The target is a dehydrogenase from Marichromatium, possibly just one domain of it.

Target sequence: MQVSSYPWADALPLVARPSVGALLALCEENFARLARLAPDLSQLEGRRLSPHASGVDLVLEVESQTRYMTLLRLTYLFPTGEGGVRSDPDARLRAYHDARQLEVLELEQSLWSMRNGYAPPTLAHKWRANLFLAKWLNYCLGQGHCFLAARPAVSGATSPGRRLPICP

Starting nanobody sequence: QLQLVESGGGLVQPGGSLRLSCEASGFTLRSRDVGWYRQAPGKQRELVAYIDFRGSTTYADSVKGRFTISRDNAKNTVYLQMNSLRPEDTAIYYCAKLFSLGGRLYVDYWGKGTPVTVSS

Computed backbone of the complex, before any changes:
């Protein structure tokens, strides 16, 4: 078994030395990825589950909402047998709605100790976290994951046909 | 390395109090589902107290009014205050990081446990 622990490990090219401009662009792209995954993010509340036939489910938890931002957690859950799960990866994120930027506040992935020993965040650290998130979000979209608001809008007039899902 | 480490167990007389601590390393307990379980010799591990990601708490009937679960995000620690202890509270106490899904609790990580003995 290859020791790269994620199916998306080689999904995007690596950049050896990111710039501030590249990081800002990546954060904007990640906001757009999240918006595809959760089109009505600002209207979501609570803990939401996106199940997958493989048994690896995606969970989105909304910690808080303001008109300016959503504070959320995104987690993959793996079953581990007799009533157990394992969360990996797990990211705590802040989405800035007006700026259309996604900030990684916390990222926990794999049980590798060196990730836990990082010094205060640097440009390279932020780049690595946001690149991982970009790959992970793209993988989730490719797996068909999505989070919709509780119900489709109920038309006050007739509903002339089924509305197409916002997510694929 | 991700782990949960319990402390604060020991020997106490009936009617006494203990405060158990569960400190996480390698991940945060902020906005997580966390529970305290206990296992007496020869018995199955049972849920004692639970605090969800929003801070809402739930207790086993056998400990309601005597035990209090709480979280200190600054110390990355979850506590179990145990008051009015009884001999039947004697057990190894385990902290667990959980997920509450569909009305069920799933265990992500177990702590190593801290023994509590309540006897004269």
């Amino acid at each position: 078994m290859q020791v790269s622990s994620y199916p998306w490990a080689d999904a995007l090219p690596l950049v050896a030395r990111p710039s501030v401009g590249a990081l800002l662009a990546l954060c904007e792209e990640n906001f757009a990825r999240l918006a595809r995954l959760a089109p009505d993010l600002s209207q979501l509340e609570g803990r939401r589950l996106s199940p997958h036939a493989s048994g690896v489910d995606l969970v989105l938890e909304v910690e808080s909402q303001t008109r300016y931002m959503t504070l959320l957690r995104l987690t993959y859950l793996f079953p581990t047998g007799e009533g157990g799960v394992r969360s990996d990866p797990d990211a705590r994120l802040r989405a800035y709605h007006d700026a259309r930027q996604l900030e990684v506040l916390e990222l926990e992935q794999s049980l590798w100790s060196m990730r836990n020993g990082y010094a205060p965040p640097t440009l390279a650290h932020k780049w690595r976290a946001n690149l991982f998130l970009a790959k992970w979000l793209n993988y989730c979209l490719g797996q068909g994951h999505c989070f919709l608001a509780a119900r489709p809008a109920v038309s006050g007039a007739t509903s002339p046909g089924r509305r197409l899902p916002i997510c694929p | 390395q991700l782990q949960l480490v319990e402390s604060g167990g020991g020997l106490v007389q009936p009617g006494g109090s203990l405060r158990l601590s569960c400190e996480a390393s390698g991940f945060t307990l902020r906005s997580r589902d966390v529970g305290w379980y206990r296992q007496a010799p020869g018995k199955q591990r049972e849920l004692v107290a639970y605090i969800d990601f929003r801070g809402s708490t739930t207790y086993a009937d056998s400990v309601k009014g005597r035990f209090t679960i709480s979280r200190d995000n600054a110390k990355n620690t979850v506590y179990l205050q145990m008051n009015s202890l009884r001999p039947e509270d004697t057990a190894i106490y385990y902290c667990a990081k959980l997920f509450s899904l569909g009305g069920r609790l799933y265990v992500d990580y177990w702590g190593k446990g801290t023994p509590v003995t309540v006897s004269s």

All the structures and binding effects below were computed, and none was measured.

The first step put glutamate in place of Asp108 in the binder's CDR3. The aspartate lay against target Val85 and Arg86, forming a salt bridge with Arg86 and hydrogen bonds with Ser87. Modeling suggested that, upon this swap, the binder gained affinity. Glutamate gave up the salt bridge but kept the Ser87 bonds and rested against all three residues. Binder Leu101 also settled against target Arg47, while binder Tyr106 left target Gly83. The longer side chain probably fitted this strand better, and the variant became the parent sequence.

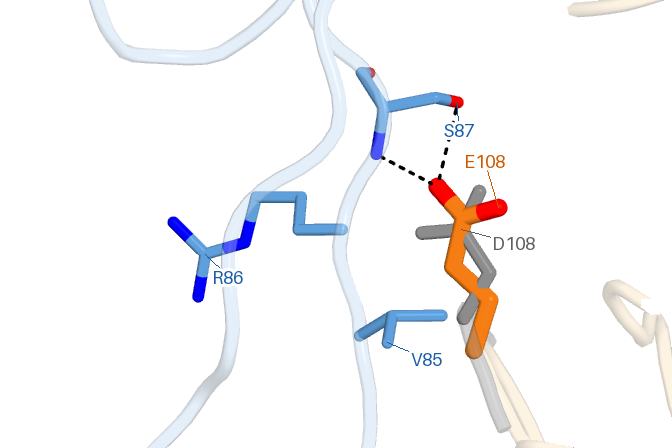
Glutamate (orange) in place of binder Asp108 (gray), with target Val85, Arg86 and Ser87 in blue. In every panel, a dashed line is a polar contact in that particular model; only those that persist from model to model count as bonds in the text.

Next came glycine in place of Lys97, a CDR3 residue that only grazed target Ser87. Applied to this binder, the swap was predicted to be highly detrimental, and no reliable bound arrangement emerged. So faint a contact hardly explains that. My guess is that the lysine supported the base of CDR3 and flexible glycine could not.

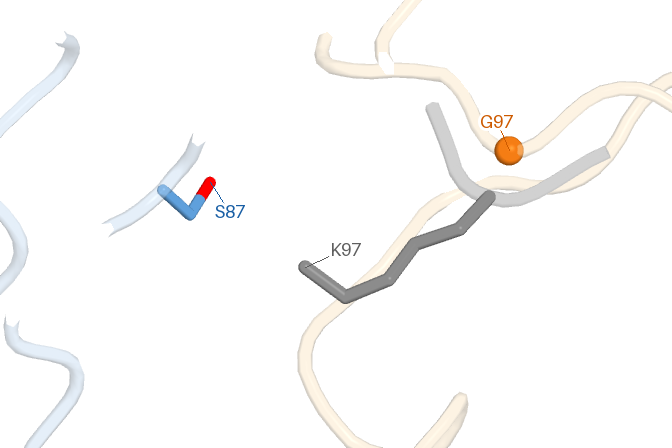
Glycine in place of binder Lys97, beside target Ser87.

The third step tried glycine in place of Ser31 in CDR1, where the serine touched and hydrogen-bonded to target Glu63. My read of the prediction was a probable loss in affinity. Glycine merely brushed target Glu61 and Arg73, and a new contact between binder Phe99 and target Arg47 did not compensate. A small hydroxyl group suits a carboxylate partner, so losing it was the likely cost.

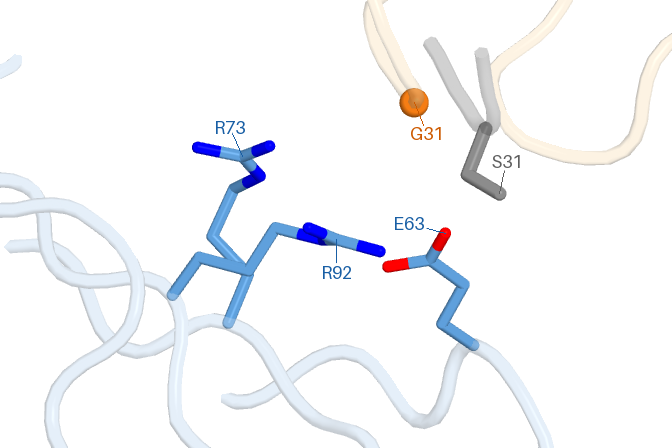
Glycine in place of binder Ser31, with target Glu63, Arg73 and Arg92.

Lysine then went in place of binder Arg30, which leaned on target Arg92 despite their shared charge and made a backbone hydrogen bond to target Arg73. The change seemed to hurt predicted binding. Lysine stayed near Arg92 but made neither contact, and the backbone hydrogen bond between binder Thr28 and target Glu108 disappeared. Flat guanidinium groups can stack, so lysine may have kept the repulsion without that benefit.

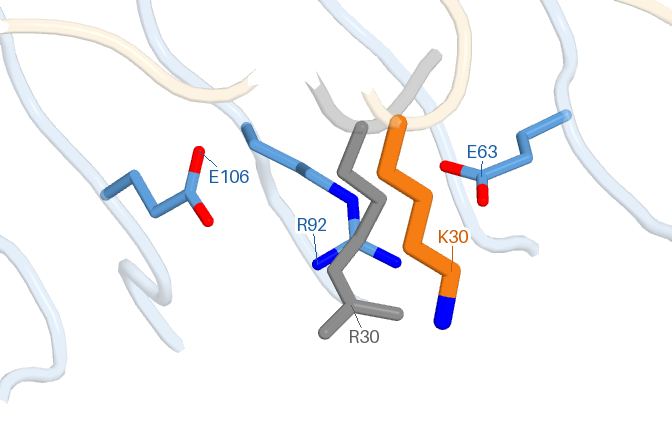
Lysine in place of binder Arg30, with target Glu63, Arg92 and Glu106.

Step five put phenylalanine in place of Asp33, the CDR1 residue salt-bridged to target Arg47. Modeling suggested that the binder lost a great deal of affinity, and it could not be placed on the target with confidence. Presumably the charge pair mattered, although the bulky ring may also have been hard to accommodate.

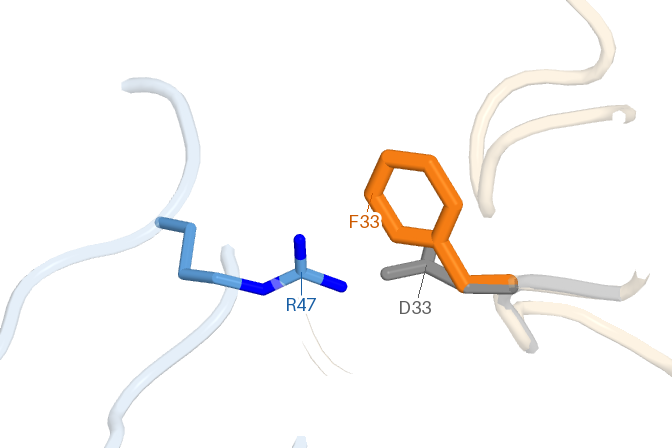
Phenylalanine in place of binder Asp33, overlaid on the earlier design's pose near target Arg47.

At the end of CDR3, serine was tried in place of Tyr109, which lightly touched target Arg86. This swap was predicted to be detrimental to binding. Serine found no lasting partner, and binder Phe99 lost its contact with target Thr75. The ring may have helped position the loop, since its direct contribution looked small.

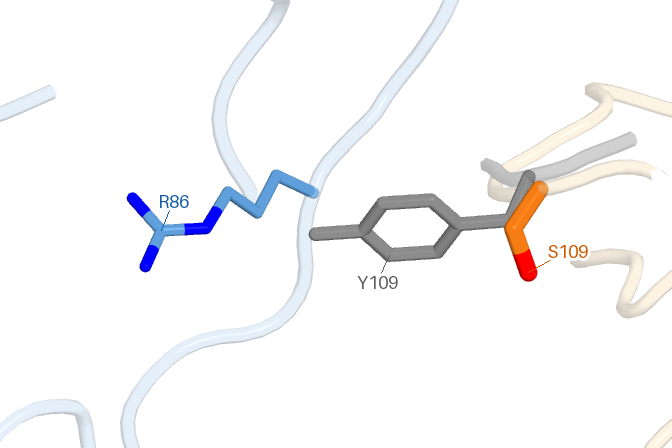
Serine in place of binder Tyr109, beside target Arg86.

The seventh step put isoleucine in place of Leu101, a CDR3 residue nestled against target Arg47 and Leu77. Going by the model, this was probably a gain in affinity. Isoleucine only skimmed target Leu49 and Leu77, so the contacts did not explain the improvement. Branching closer to the backbone may have steadied the loop. Ile101 joined Glu108 in the parent sequence.

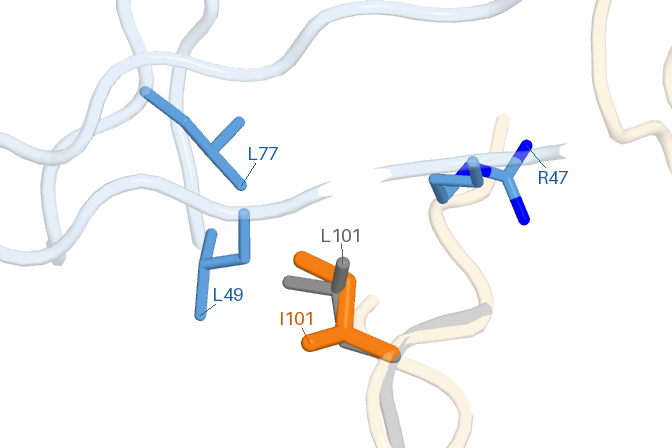
Isoleucine in place of binder Leu101, with target Arg47, Leu49 and Leu77.

Two binder swaps then came together: valine in place of Leu29 and aspartate in place of Glu108. The leucine had no stable target contact, while the glutamate lay along target Val85, Arg86 and Ser87. The pair seemed to hurt modeled binding badly. Valine made no stable contact either, and aspartate recovered the Arg86 salt bridge but lost the close fit against Val85 and Ser87. Binder Phe99 and Ile101 picked up contacts, yet in CDR1, Thr28 and Arg30 lost their backbone hydrogen bonds and Arg30 came off target Arg92. The result agreed with the first step, but an altered CDR1 shape could share the blame.

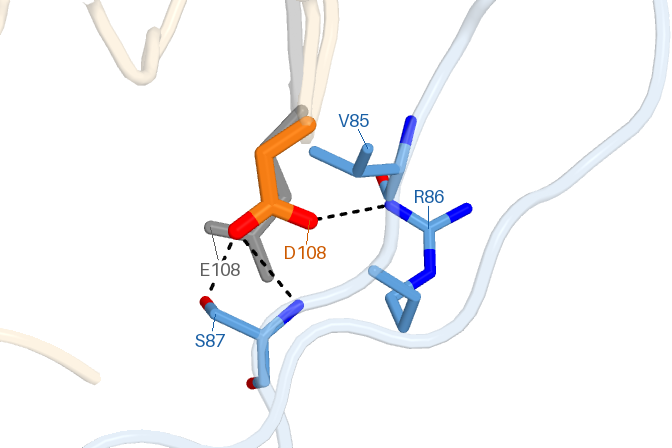
Aspartate in place of binder Glu108, with target Val85, Arg86 and Ser87.

Step nine combined tyrosine in place of Gly26 in CDR1 with histidine in place of Lys97 in CDR3. The old residues just reached target Arg115 and Ser87, respectively. Modeling suggested that the binder lost affinity heavily. It shifted on the target, and neither new residue held a contact. Binder Arg30 and Arg32 lost their salt bridges to target Glu106 and Glu108, and binder Thr28 lost its backbone bond. Both variants lacking Lys97 had now fared very poorly, consistent with a structural role, though the tyrosine could have contributed here.

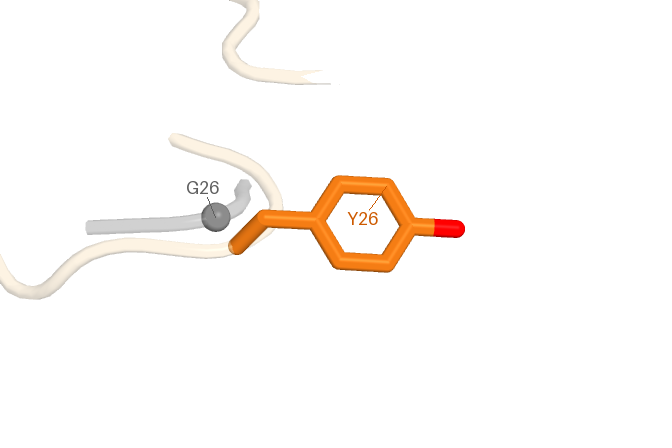
Tyrosine in place of binder Gly26, with the old binder overlaid on the new pose and no target residue near enough to draw.

Another pairing put proline in place of binder Gly26 and asparagine in place of Phe53 in CDR2. The glycine grazed target Arg115, and the phenylalanine covered target Gly46, Arg47 and Glu61. Together, the swaps were predicted to be strongly detrimental. Proline still grazed Arg115, while asparagine traded the ring's packing for a hydrogen bond to Glu61. CDR3 gained contacts with target Val59 and Arg86, but binder Thr28 and Arg30 lost their backbone bonds. Either the missing aromatic surface or a proline-constrained CDR1 could have been responsible.

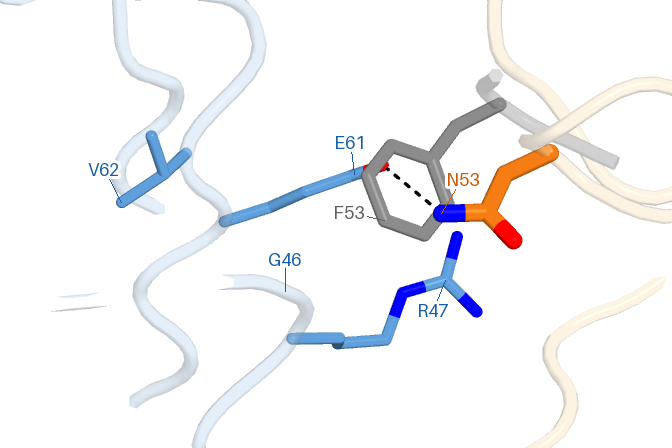
Asparagine in place of binder Phe53, with target Gly46, Arg47, Glu61 and Val62.

The eleventh step tried tyrosine in place of binder Phe53, on that same patch of target Gly46, Arg47 and Glu61. I read the prediction as a likely loss in affinity. Tyrosine kept the packing and added a hydrogen bond to the backbone of Arg47, a residue that binder Ile101 now touched too. These contacts did not account for the loss. Perhaps stripping water from the hydroxyl cost more than the bond returned.

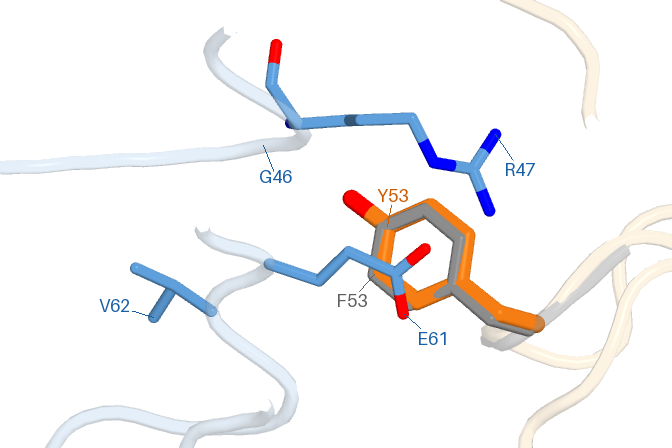
Tyrosine in place of binder Phe53, with target Gly46, Arg47, Glu61 and Val62.

Glycine in place of binder Ser31 then came up again, now with Ile101 in the parent sequence and the serine still bonded to target Glu63. The change again seemed to hurt computed affinity. Only glancing contacts with target Glu61, Glu63 and Arg73 remained, which strengthened the case that the serine's hydrogen bond was useful.

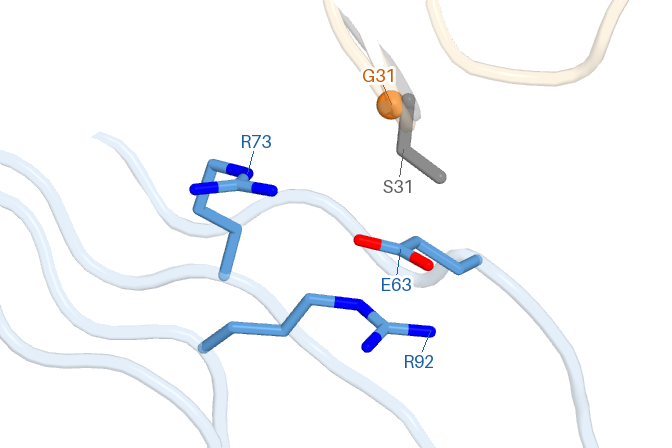
Glycine in place of binder Ser31, near target Glu63, Arg73 and Arg92.

Step thirteen put tyrosines in place of both Arg32 and Ser100 of the binder. The arginine lay against target Arg73 and formed salt bridges with target Asp90 and Glu108, while the serine made a backbone hydrogen bond to target Arg47. Modeling suggested a large loss of affinity and gave no trustworthy complex. Tyrosine cannot supply the positive charge those acids would favor, but crowding at binder position 100 was also a possible cause.

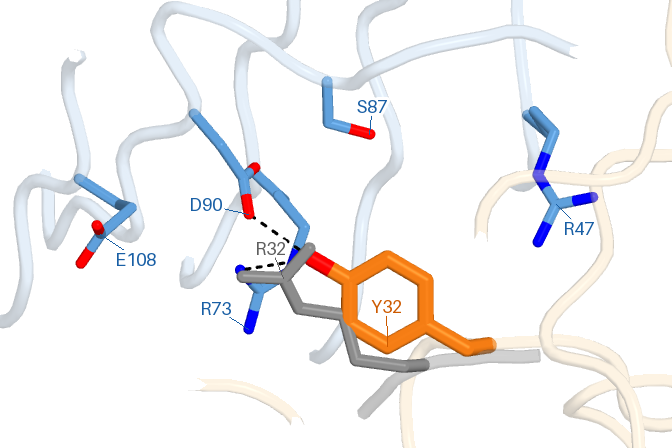
Tyrosine in place of binder Arg32, with target Arg47, Arg73, Ser87, Asp90 and Glu108.

Next were leucine in place of Arg54 in CDR2 and tyrosine in place of Val107 in CDR3. The arginine brushed target Gly46 and Val62, and the valine paired backbone to backbone with target Val85. Applied to this binder, the combination was predicted to be beneficial. Leucine rested against target Glu63, tyrosine preserved the backbone pairing, and binder Phe99 exchanged contact with target Thr75 for Val85. Leucine may have fitted better, or tyrosine may have adjusted CDR3, but neither was tested alone. Both entered the parent sequence.

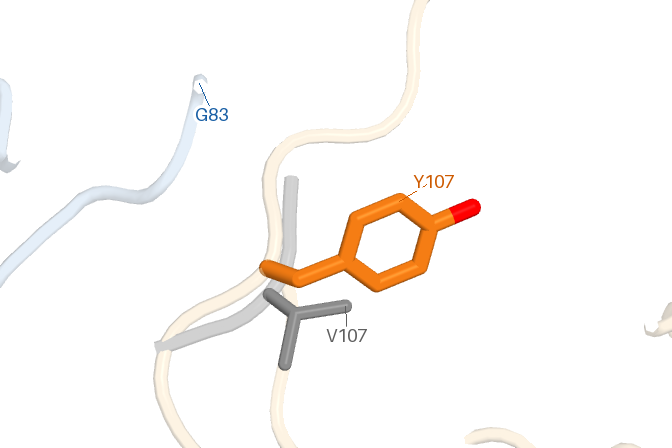
Tyrosine in place of binder Val107, near target Gly83.

Step fifteen put leucine in place of binder Gly26, which by now made a backbone hydrogen bond to target Arg115. My read of the modeling was that it probably made no real difference. The bond persisted, plausibly because it needed no particular side chain, and the swap was not kept.

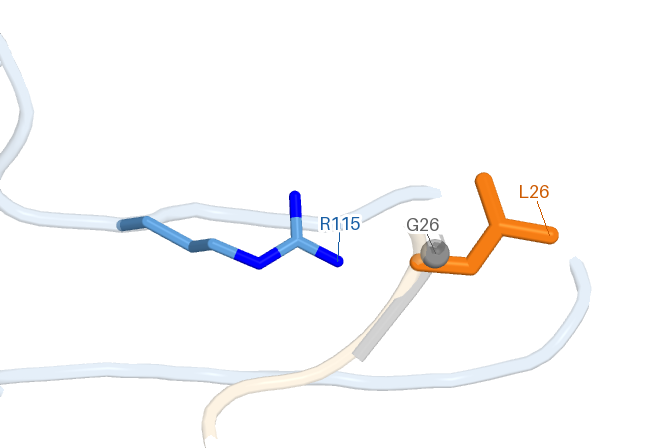
Leucine in place of binder Gly26, beside target Arg115.

The best design overall carried Leu54, Ile101, Tyr107 and Glu108, and was predicted to bind far better than the starting nanobody, with a confidently modeled interface.

Final sequence: QLQLVESGGGLVQPGGSLRLSCEASGFTLRSRDVGWYRQAPGKQRELVAYIDFLGSTTYADSVKGRFTISRDNAKNTVYLQMNSLRPEDTAIYYCAKLFSIGGRLYYEYWGKGTPVTVSS

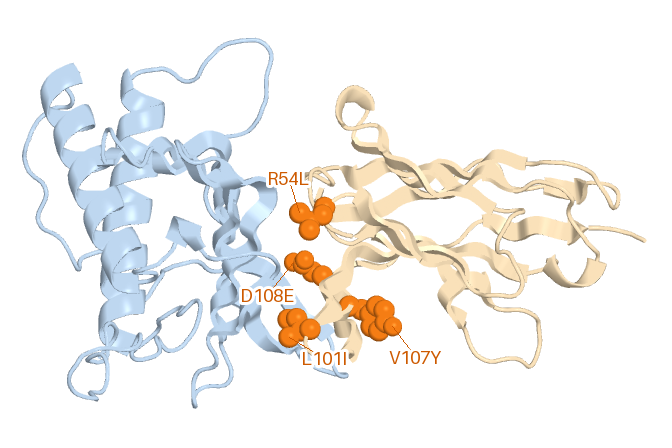
The whole final complex, with the target pale blue, the binder pale orange and the side chains that differ from the start as orange spheres.

For this target, the predictions favored a polar CDR1 matched to its charged surface. That meant arginine at binder position 30 for target Glu106 and Arg92, serine at 31 for target Glu63, and aspartate at 33 for target Arg47. Arginine at 32, facing target Asp90 and Glu108, looked important too, though it was only changed in a pair. In CDR2, they preferred phenylalanine at 53 over target Gly46, Arg47 and Glu61.

In CDR3, they favored isoleucine at 101 near target Leu49, glutamate at 108 along target Val85 to Ser87, and tyrosine at 109 beside target Arg86. Binder Phe99 supplied hydrophobic packing but was never varied. Binder Leu54 and Tyr107 were favored together, and position 26 tolerated leucine. The predictions argued against replacing binder Lys97, trading CDR1's charges for aromatic rings, or making position 53 more polar, even when that added a hydrogen bond.